# Changing a nanobody against an endonuclease

Target endonuclease: MRELPKDFAEEIYIQDYIIKPKYDKVFDLSPAVAHKLIDAGVNTGTGRSSRWFQESLNGLNRGGKDYANIVVDGSVGSGTLNAYAKLQQVRGKVLACQMVIKIVDAKQANHYLSLTNLKEFTPGWISHRIGNVPISKCEDEK

Starting nanobody (VHH, 114 residues): DVQLQESGGGLVQAGGSLRLSCAASGSLFNLYTVGWWRQAPGKEREFVARILVARPPKLADSVKGRFTISIDSAENTLALQMNRLKPEDTAVYYCFAKRKETYWGQGTQVTVSS

Predicted starting complex, target first:
Amino acid sequence: MRELPKDFAEEIYIQDYIIKPKYDKVFDLSPAVAHKLIDAGVNTGTGRSSRWFQESLNGLNRGGKDYANIVVDGSVGSGTLNAYAKLQQVRGKVLACQMVIKIVDAKQANHYLSLTNLKEFTPGWISHRIGNVPISKCEDEK
Amino acid sequence: DVQLQESGGGLVQAGGSLRLSCAASGSLFNLYTVGWWRQAPGKEREFVARILVARPPKLADSVKGRFTISIDSAENTLALQMNRLKPEDTAVYYCFAKRKETYWGQGTQVTVSS
Repeated sequence: MRELPKDFAEEIYIQDYIIKPKYDKVFDLSPAVAHKLIDAGVNTGTGRSSRWFQESLNGLNRGGKDYANIVVDGSVGSGTLNAYAKLQQVRGKVLACQMVIKIVDAKQANHYLSLTNLKEFTPGWISHRIGNVPISKCEDEK
Repeated sequence: DVQLQESGGGLVQAGGSLRLSCAASGSLFNLYTVGWWRQAPGKEREFVARILVARPPKLADSVKGRFTISIDSAENTLALQMNRLKPEDTAVYYCFAKRKETYWGQGTQVTVSS
């Protein structure tokens, strides 16, 4: 068995920003959405990233007609994953992915605009963190 | 069950370039620490480069500025672009992917002649 360098920081990163928030389970449904949630989670916290994901699912169910609202608790579980899978069934994988990424980008941008004591950093955050997972990546998921 | 297969090794003169590729079964490269190690004859294996989603790539000091690591998510492949190769870059290069467990490729030989 070959030795790897002991990069404890990388193991913690995977555990805290991918495995614990269940973004590996989101990845099974949409690699691009998972990438967006991981990136937003690293930048704004995984609780916030997960709440934005859950909010997007409630916003896209046509008032409960396509699937019931889920609890927005910042914890991705079977309810959240099932809701996204149903969105995929109703809208197709590509459109579901694109709509969720657009909404998460919008909520992230709004979050940055709300930080009144850090306004000097907003241009950098908007330019580097919004749209950084392009919706065209969803087309790989046909 | 993860399988990794390297390609792109070979013989090249000093100053030349090679591009290594690593193909994987499944959707490995977007959720793993992935990268390259190398082992020269009679020497210990050494880290070359790794990449991880939403993080800047990390490269060994000995290859910074000469090597570039990248992932093609659509093709599920990992690449190592090696420029300005030196004889001391001669080694078997191994692709790896790590999450909880570490998976290794079989290795591809890179030989840089002076």

The site comprises the target's N-terminal loop (M1 to P5), a mostly helical surface from E10 to V42, and K137. It mixes hydrophobic side chains with acidic ones. Numbering runs sequentially along each chain, not by an antibody scheme.

Every structure and outcome here is a computed prediction, and none comes from an assay. Each round alters the parent sequence, meaning the best design so far. The first parent is the starting nanobody, which cannot be placed reliably on the target.

## Round 1: V53L

Q: What does lengthening this CDR2 valine to leucine do?

A: Predicted affinity holds about level, so the parent stays. L53 lies against target F27 and I38, and its backbone hydrogen-bonds to target Y13. The parent's uncertain placement leaves no earlier contacts to compare.

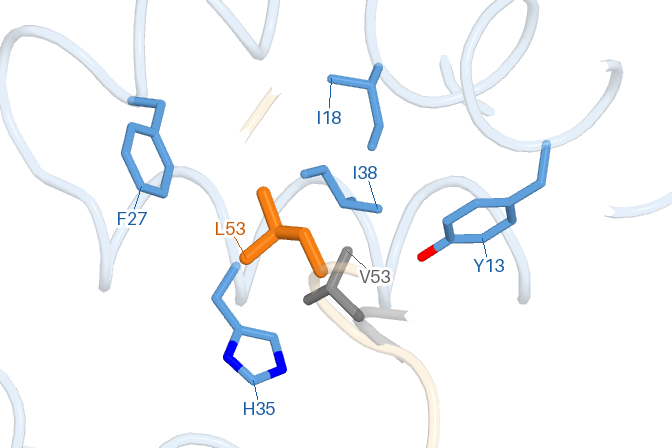
V53L near target Y13, F27 and I38, with the old side chain gray, the new one orange and target residues blue. The close-ups each come from a single predicted structure, whose polar contacts are dashed; only those that persist from model to model count as bonds in the text.

## Round 2: L52S

Q: How does a small, polar serine fare at CDR2 position 52?

A: The variant is a poorer predicted binder and is dropped. Serine offers less hydrophobic surface than leucine, but neither design has a dependable pose, so contacts cannot supply a reason.

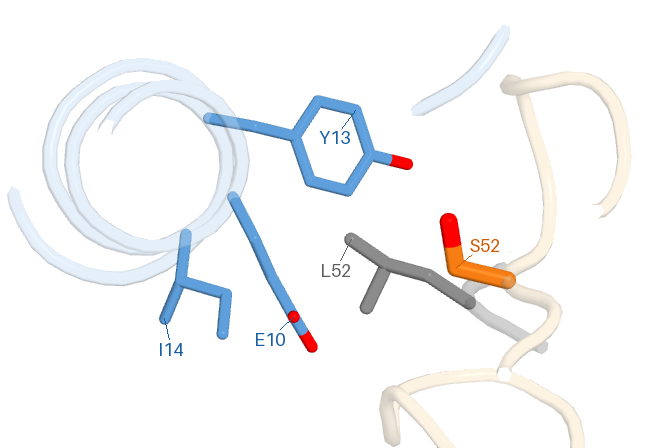
L52S with target E10, Y13 and I14.

## Round 3: V53N and K98D

Q: What follows from an amide in CDR2 and a charge reversal in CDR3?

A: Predicted affinity falls, and both changes are discarded. Aspartate might be unwelcome on an acidic surface, but the placement remains uncertain and neither change is tested alone.

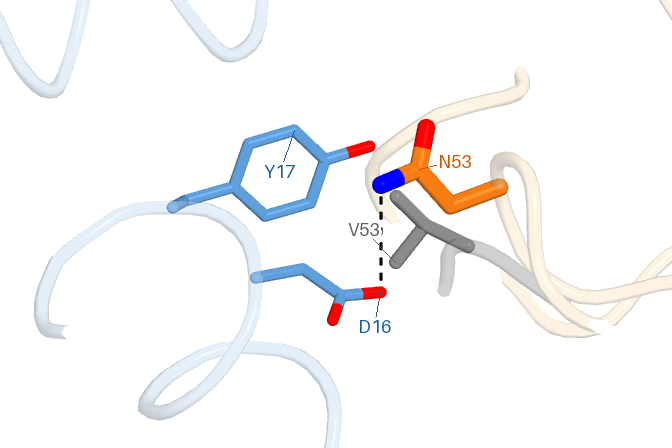
V53N near target D16 and Y17, with the old binder laid onto the new pose.

## Round 4: K100Y

Q: What happens when this CDR3 lysine becomes tyrosine?

A: The result is a far better predicted binder and becomes the parent sequence. The nanobody now has a defined pose, yet Y100 only grazes target D24, too little to explain the gain. The ring may instead help shape the loop.

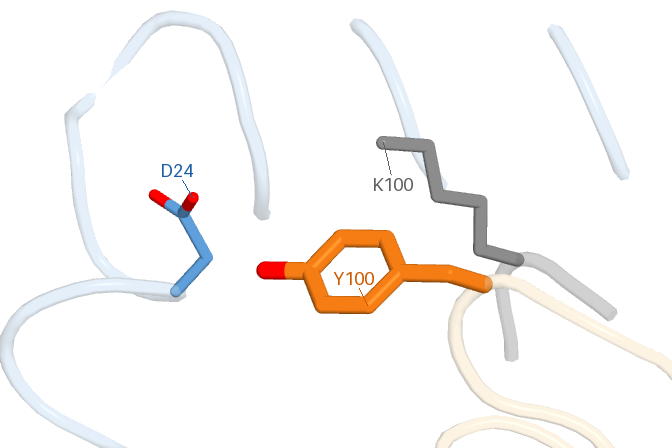
K100Y beside target D24, with the old binder laid onto the new pose.

## Round 5: L52I and V53T

Q: How do isoleucine and threonine compare with this CDR2 pair?

A: Predicted affinity falls sharply, and the parent stays. I52 keeps target E10 and Y13 but loses I14. T53 retains target H35 and the backbone bond to Y13, while trading I18 and I38 for F27. Binder R45 also leaves target M1. Losing the isoleucines suggests a weaker hydrophobic fit, though the blame cannot be divided.

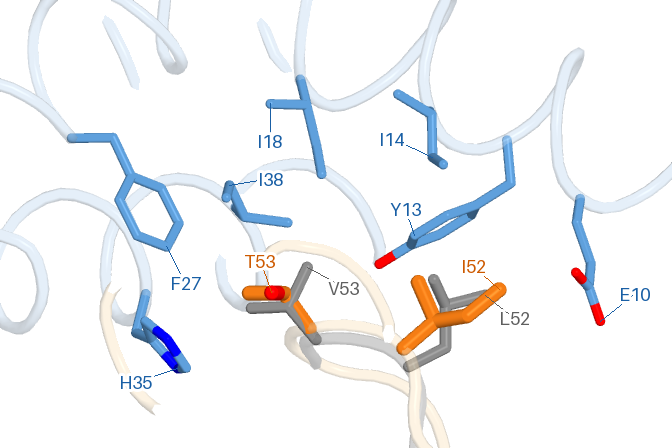
L52I and V53T among target Y13, I14, I18, F27 and I38.

## Round 6: N30F

Q: What does an aromatic ring do at CDR1 position 30?

A: It makes a much poorer predicted binder and is not kept. N30 only brushes target F27 and P31, whereas F30 presses against F27 and H35. The nanobody moves, and its F29 loses target P31, A32 and the backbone bond to H35. The new ring probably displaces its neighbor.

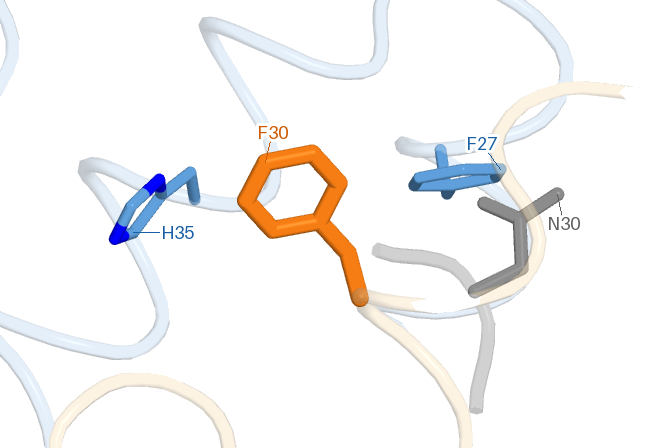
N30F with target F27 and H35, with the old binder laid onto the new pose.

## Round 7: Y32W and E101T

Q: What comes of a larger CDR1 ring and one less acid in CDR3?

A: Predicted affinity rises, and both changes enter the parent sequence. W32 keeps tyrosine's contacts with target I14, I18, I19 and F27 and adds D24. Position 101 makes no lasting contact either way. Binder N30 settles against target P31, while binder R50 and K98 form salt bridges with target D7 and E10, respectively. Fuller hydrophobic coverage, less charge repulsion or both could be responsible.

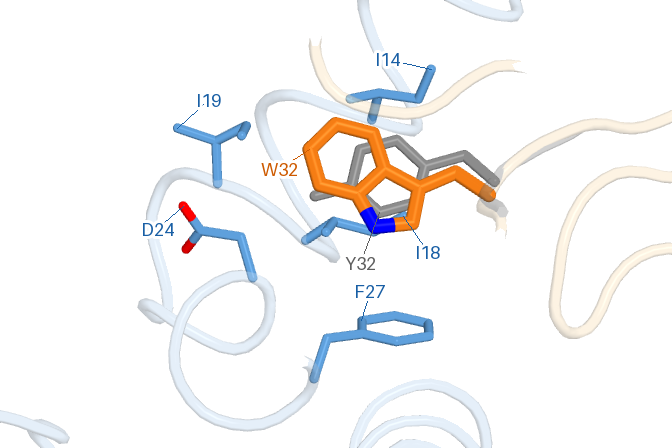
Y32W among target I14, I18, I19, D24 and F27.

## Round 8: L52I and A54D

Q: How does CDR2 respond to isoleucine at 52 with aspartate at 54?

A: This is a far poorer predicted binder, so the parent stands. I52 again loses target I14, and D54 loses target I38 while remaining against D39. As the nanobody repositions, its V53 leaves target I18 and its R99 loses a hydrogen bond to the target D24 backbone. Repulsion between D54 and D39 is plausible, but L52I may contribute.

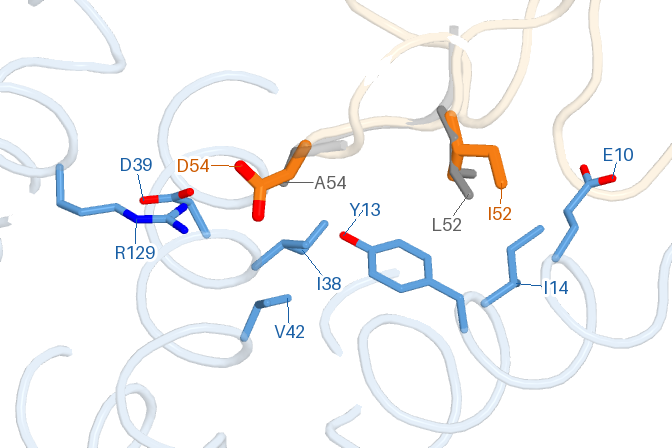
L52I and A54D near target I14, I38 and D39.

## Round 9: T33M

Q: What is the effect of methionine at CDR1 position 33?

A: The variant is a better predicted binder and becomes the parent. T33 hydrogen-bonds to target E10, whereas M33 rests against it. Binder K58 gains a salt bridge to E10, and binder T102 gains backbone and side-chain hydrogen bonds to target E3. The R50–D7, K98–E10 and R99–D24 links (binder first) disappear. The gain may reflect this wider rearrangement.

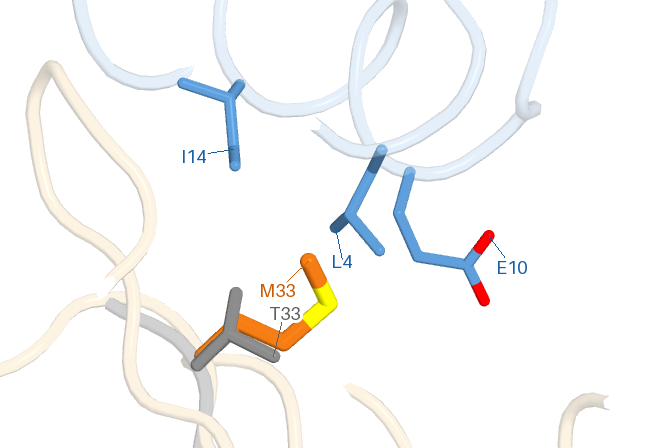
T33M with target L4, E10 and I14.

## Round 10: N30R and K58R

Q: What do arginines do at these CDR1 and CDR2 positions?

A: Predicted affinity is essentially unchanged, and neither is kept. R30 retains target P31 and hydrogen-bonds to the D28 backbone, while R58 preserves the bridge to target E10. Binder M33 and W37 reach target F8, and binder V53 reaches F27, but binder F29 loses its backbone bond to H35. Gains and losses may cancel.

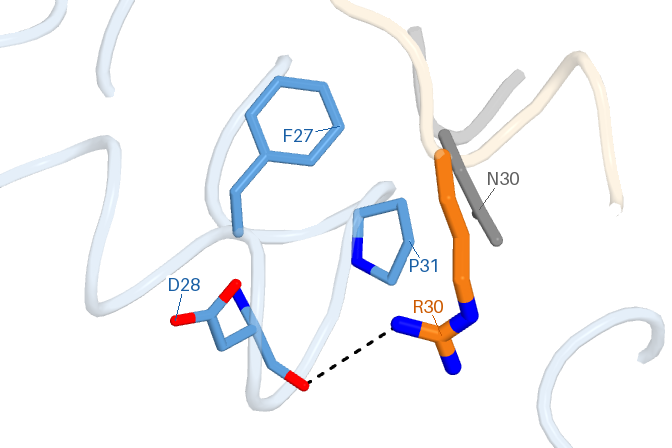
N30R beside target F27, D28 and P31.

## Round 11: A54P

Q: How does proline fare at CDR2 position 54?

A: Predicted affinity falls steeply, and alanine stays. P54 still meets target I38 and D39, but binder V53 loses I38 and binder T102 loses its bonds to target E3. Proline's constrained backbone may distort the loop.

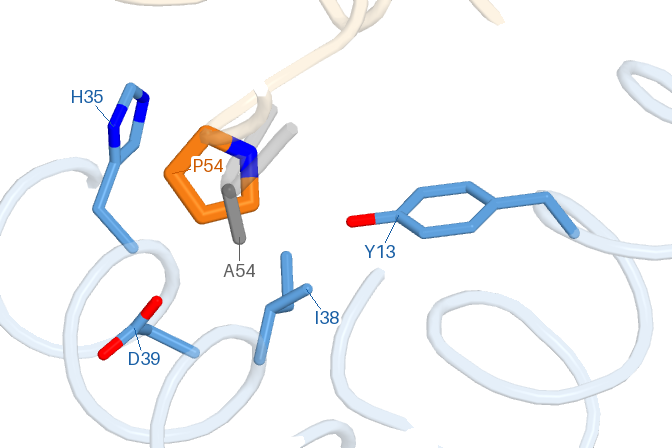
A54P with target Y13, H35, I38 and D39.

## Round 12: F96Y

Q: What does adding a hydroxyl to this CDR3 ring do?

A: Predicted affinity hardly moves, and the parent stays. F96 skims target L4, while Y96 has no persistent partner. The K58–E10 bridge, T102–E3 backbone bond and W104–M1 contact (binder first) vanish at little apparent cost.

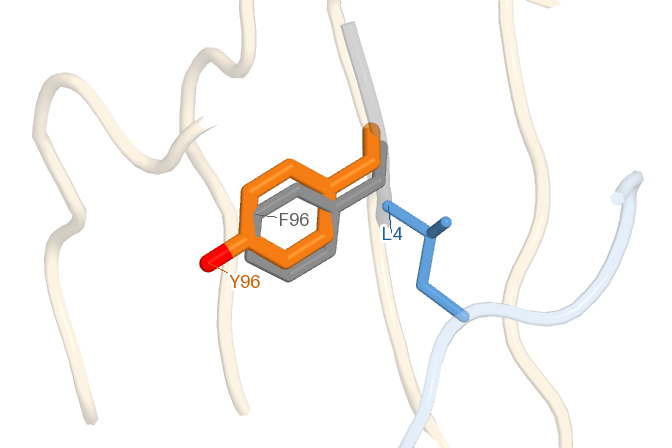
F96Y near target L4.

## Round 13: M33R and Y100W

Q: What follows from arginine at 33 and tryptophan at 100?

A: The pair gives a much poorer predicted binder and is rejected. In the parent, M33 lies against target E10, and Y100 touches and hydrogen-bonds to target D24. The variant docks differently, with R33 bonding to target Y17 and W100 against Y13 and I18. Either change could have upset the earlier arrangement.

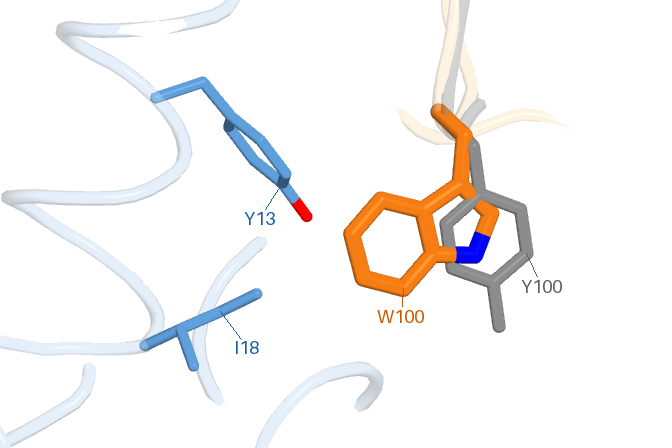
Y100W with target Y13 and I18, with the old binder laid onto the new pose.

## Round 14: F29Y

Q: How does tyrosine compare with phenylalanine at CDR1 position 29?

A: It is an equally good predicted binder, or nearly so, and F29 stays. Both rings contact target P31, A32, H35 and K137, with a backbone bond to H35. The hydroxyl seems to add little.

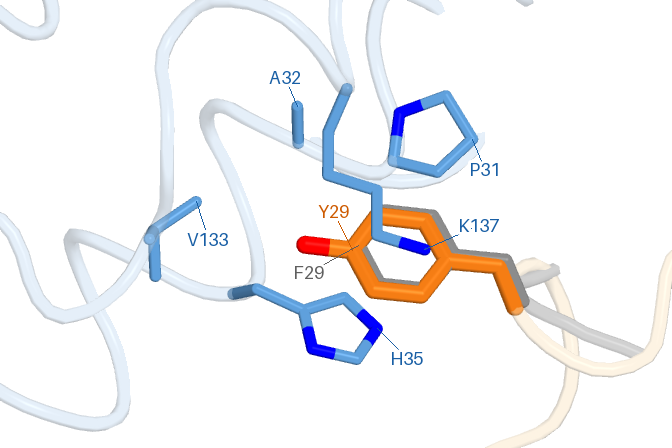
F29Y among target P31, A32, H35 and K137.

## Round 15: L52F and R55Y

Q: What happens with aromatic rings at these CDR2 positions?

A: Predicted affinity falls a long way, and both are dropped. Each keeps its old partners, with F52 adding target I18 and Y55 adding V42 to Y13. Binder Y100 gains target I19, but binder T102 loses its bonds to E3. Crowding or the lost positive charge might outweigh the added contacts.

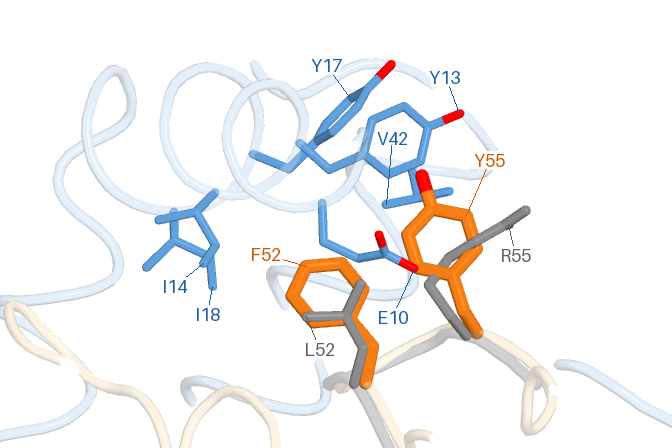
L52F and R55Y near target Y13, I14, I18 and V42.

## Round 16: F96L

Q: What does leucine do at position 96?

A: Predicted affinity stays about the same, as does the parent. L96 meets target L4 more fully than phenylalanine does. Binder Y100 gains target I19 and binder K58 loses its E10 bridge, with no clear net benefit.

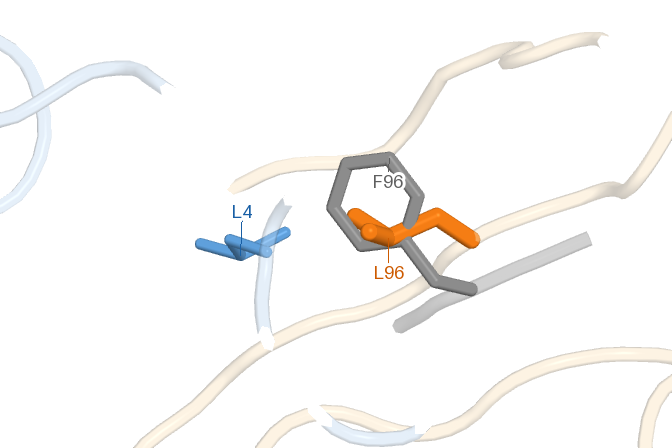
F96L beside target L4.

## Round 17: L31F

Q: How does a ring fare at CDR1 position 31?

A: The variant is a comparable predicted binder and is not adopted. L31 grazes target F27, and F31 only grazes F27 and H35, suggesting a peripheral position. The K58–E10 bridge and T102–E3 backbone bond (binder first) are lost.

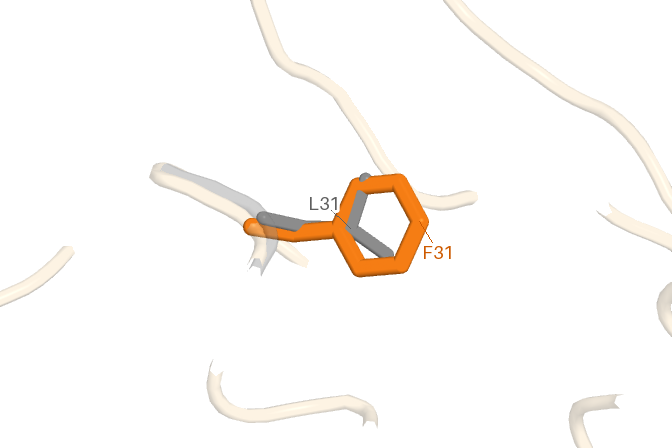
L31F, with no target residue close enough to be drawn.

## Round 18: F96I

Q: What about isoleucine at position 96?

A: Predicted affinity is little changed, so the parent stays. I96 gives up the faint contact with target L4, which apparently contributes little.

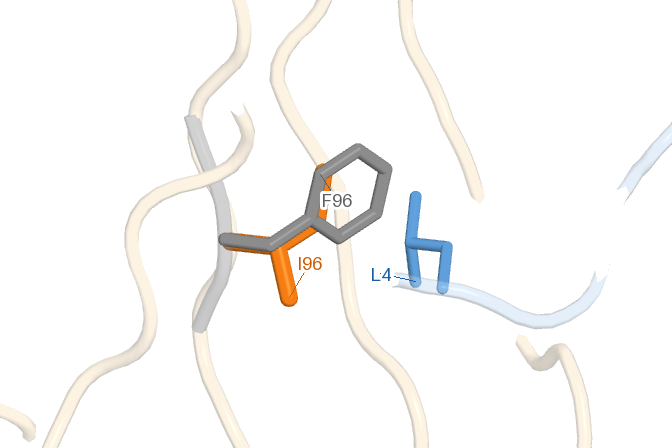
F96I near target L4.

## The resulting design

The best design comes from round 9 and carries Y32W, T33M, K100Y and E101T. It is a far better predicted binder than the start, with a confidently modelled interface.

Final nanobody: DVQLQESGGGLVQAGGSLRLSCAASGSLFNLWMVGWWRQAPGKEREFVARILVARPPKLADSVKGRFTISIDSAENTLALQMNRLKPEDTAVYYCFAKRYTTYWGQGTQVTVSS

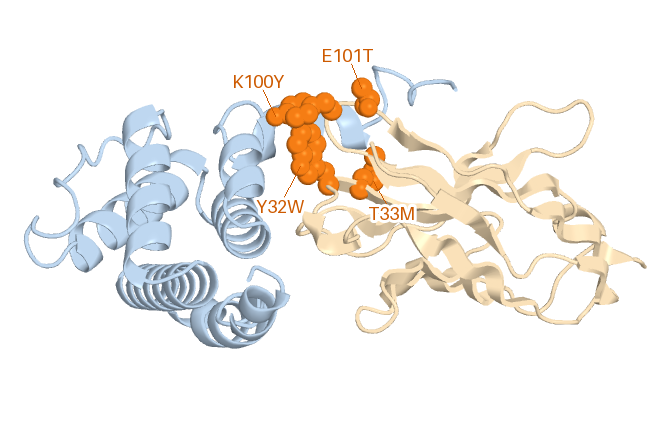
The final complex, with the target pale blue, the binder pale orange and side chains that differ from the start as orange spheres.

## What the predictions favor

The predictions favor aromatic CDR1 side chains on the target's hydrophobic patches: phenylalanine or tyrosine at 29 against P31, A32 and H35, and tryptophan at 32 over I14, I18, I19 and F27. Methionine at 33, beside target E10, and tyrosine at 100, beside target D24, each help as single changes.

In CDR2, they favor the compact, nonpolar L52, V53 and A54 along target Y13, I14, H35 and I38. Positive side chains complement the surrounding acids: binder R50 and K58 pair with target E10, K98 with E3 and E11, and R99 with D28. Binder W37, T102 and W104 hold the target's N-terminal loop, while binder positions 31 and 96 tolerate the changes tried.

The predictions disfavor phenylalanine at 30, proline at 54 and replacing L52. New acids at 54 or 98 also look risky, although these, like most replacements at 52, are tested only alongside another change. Added contacts alone do not ensure higher predicted affinity.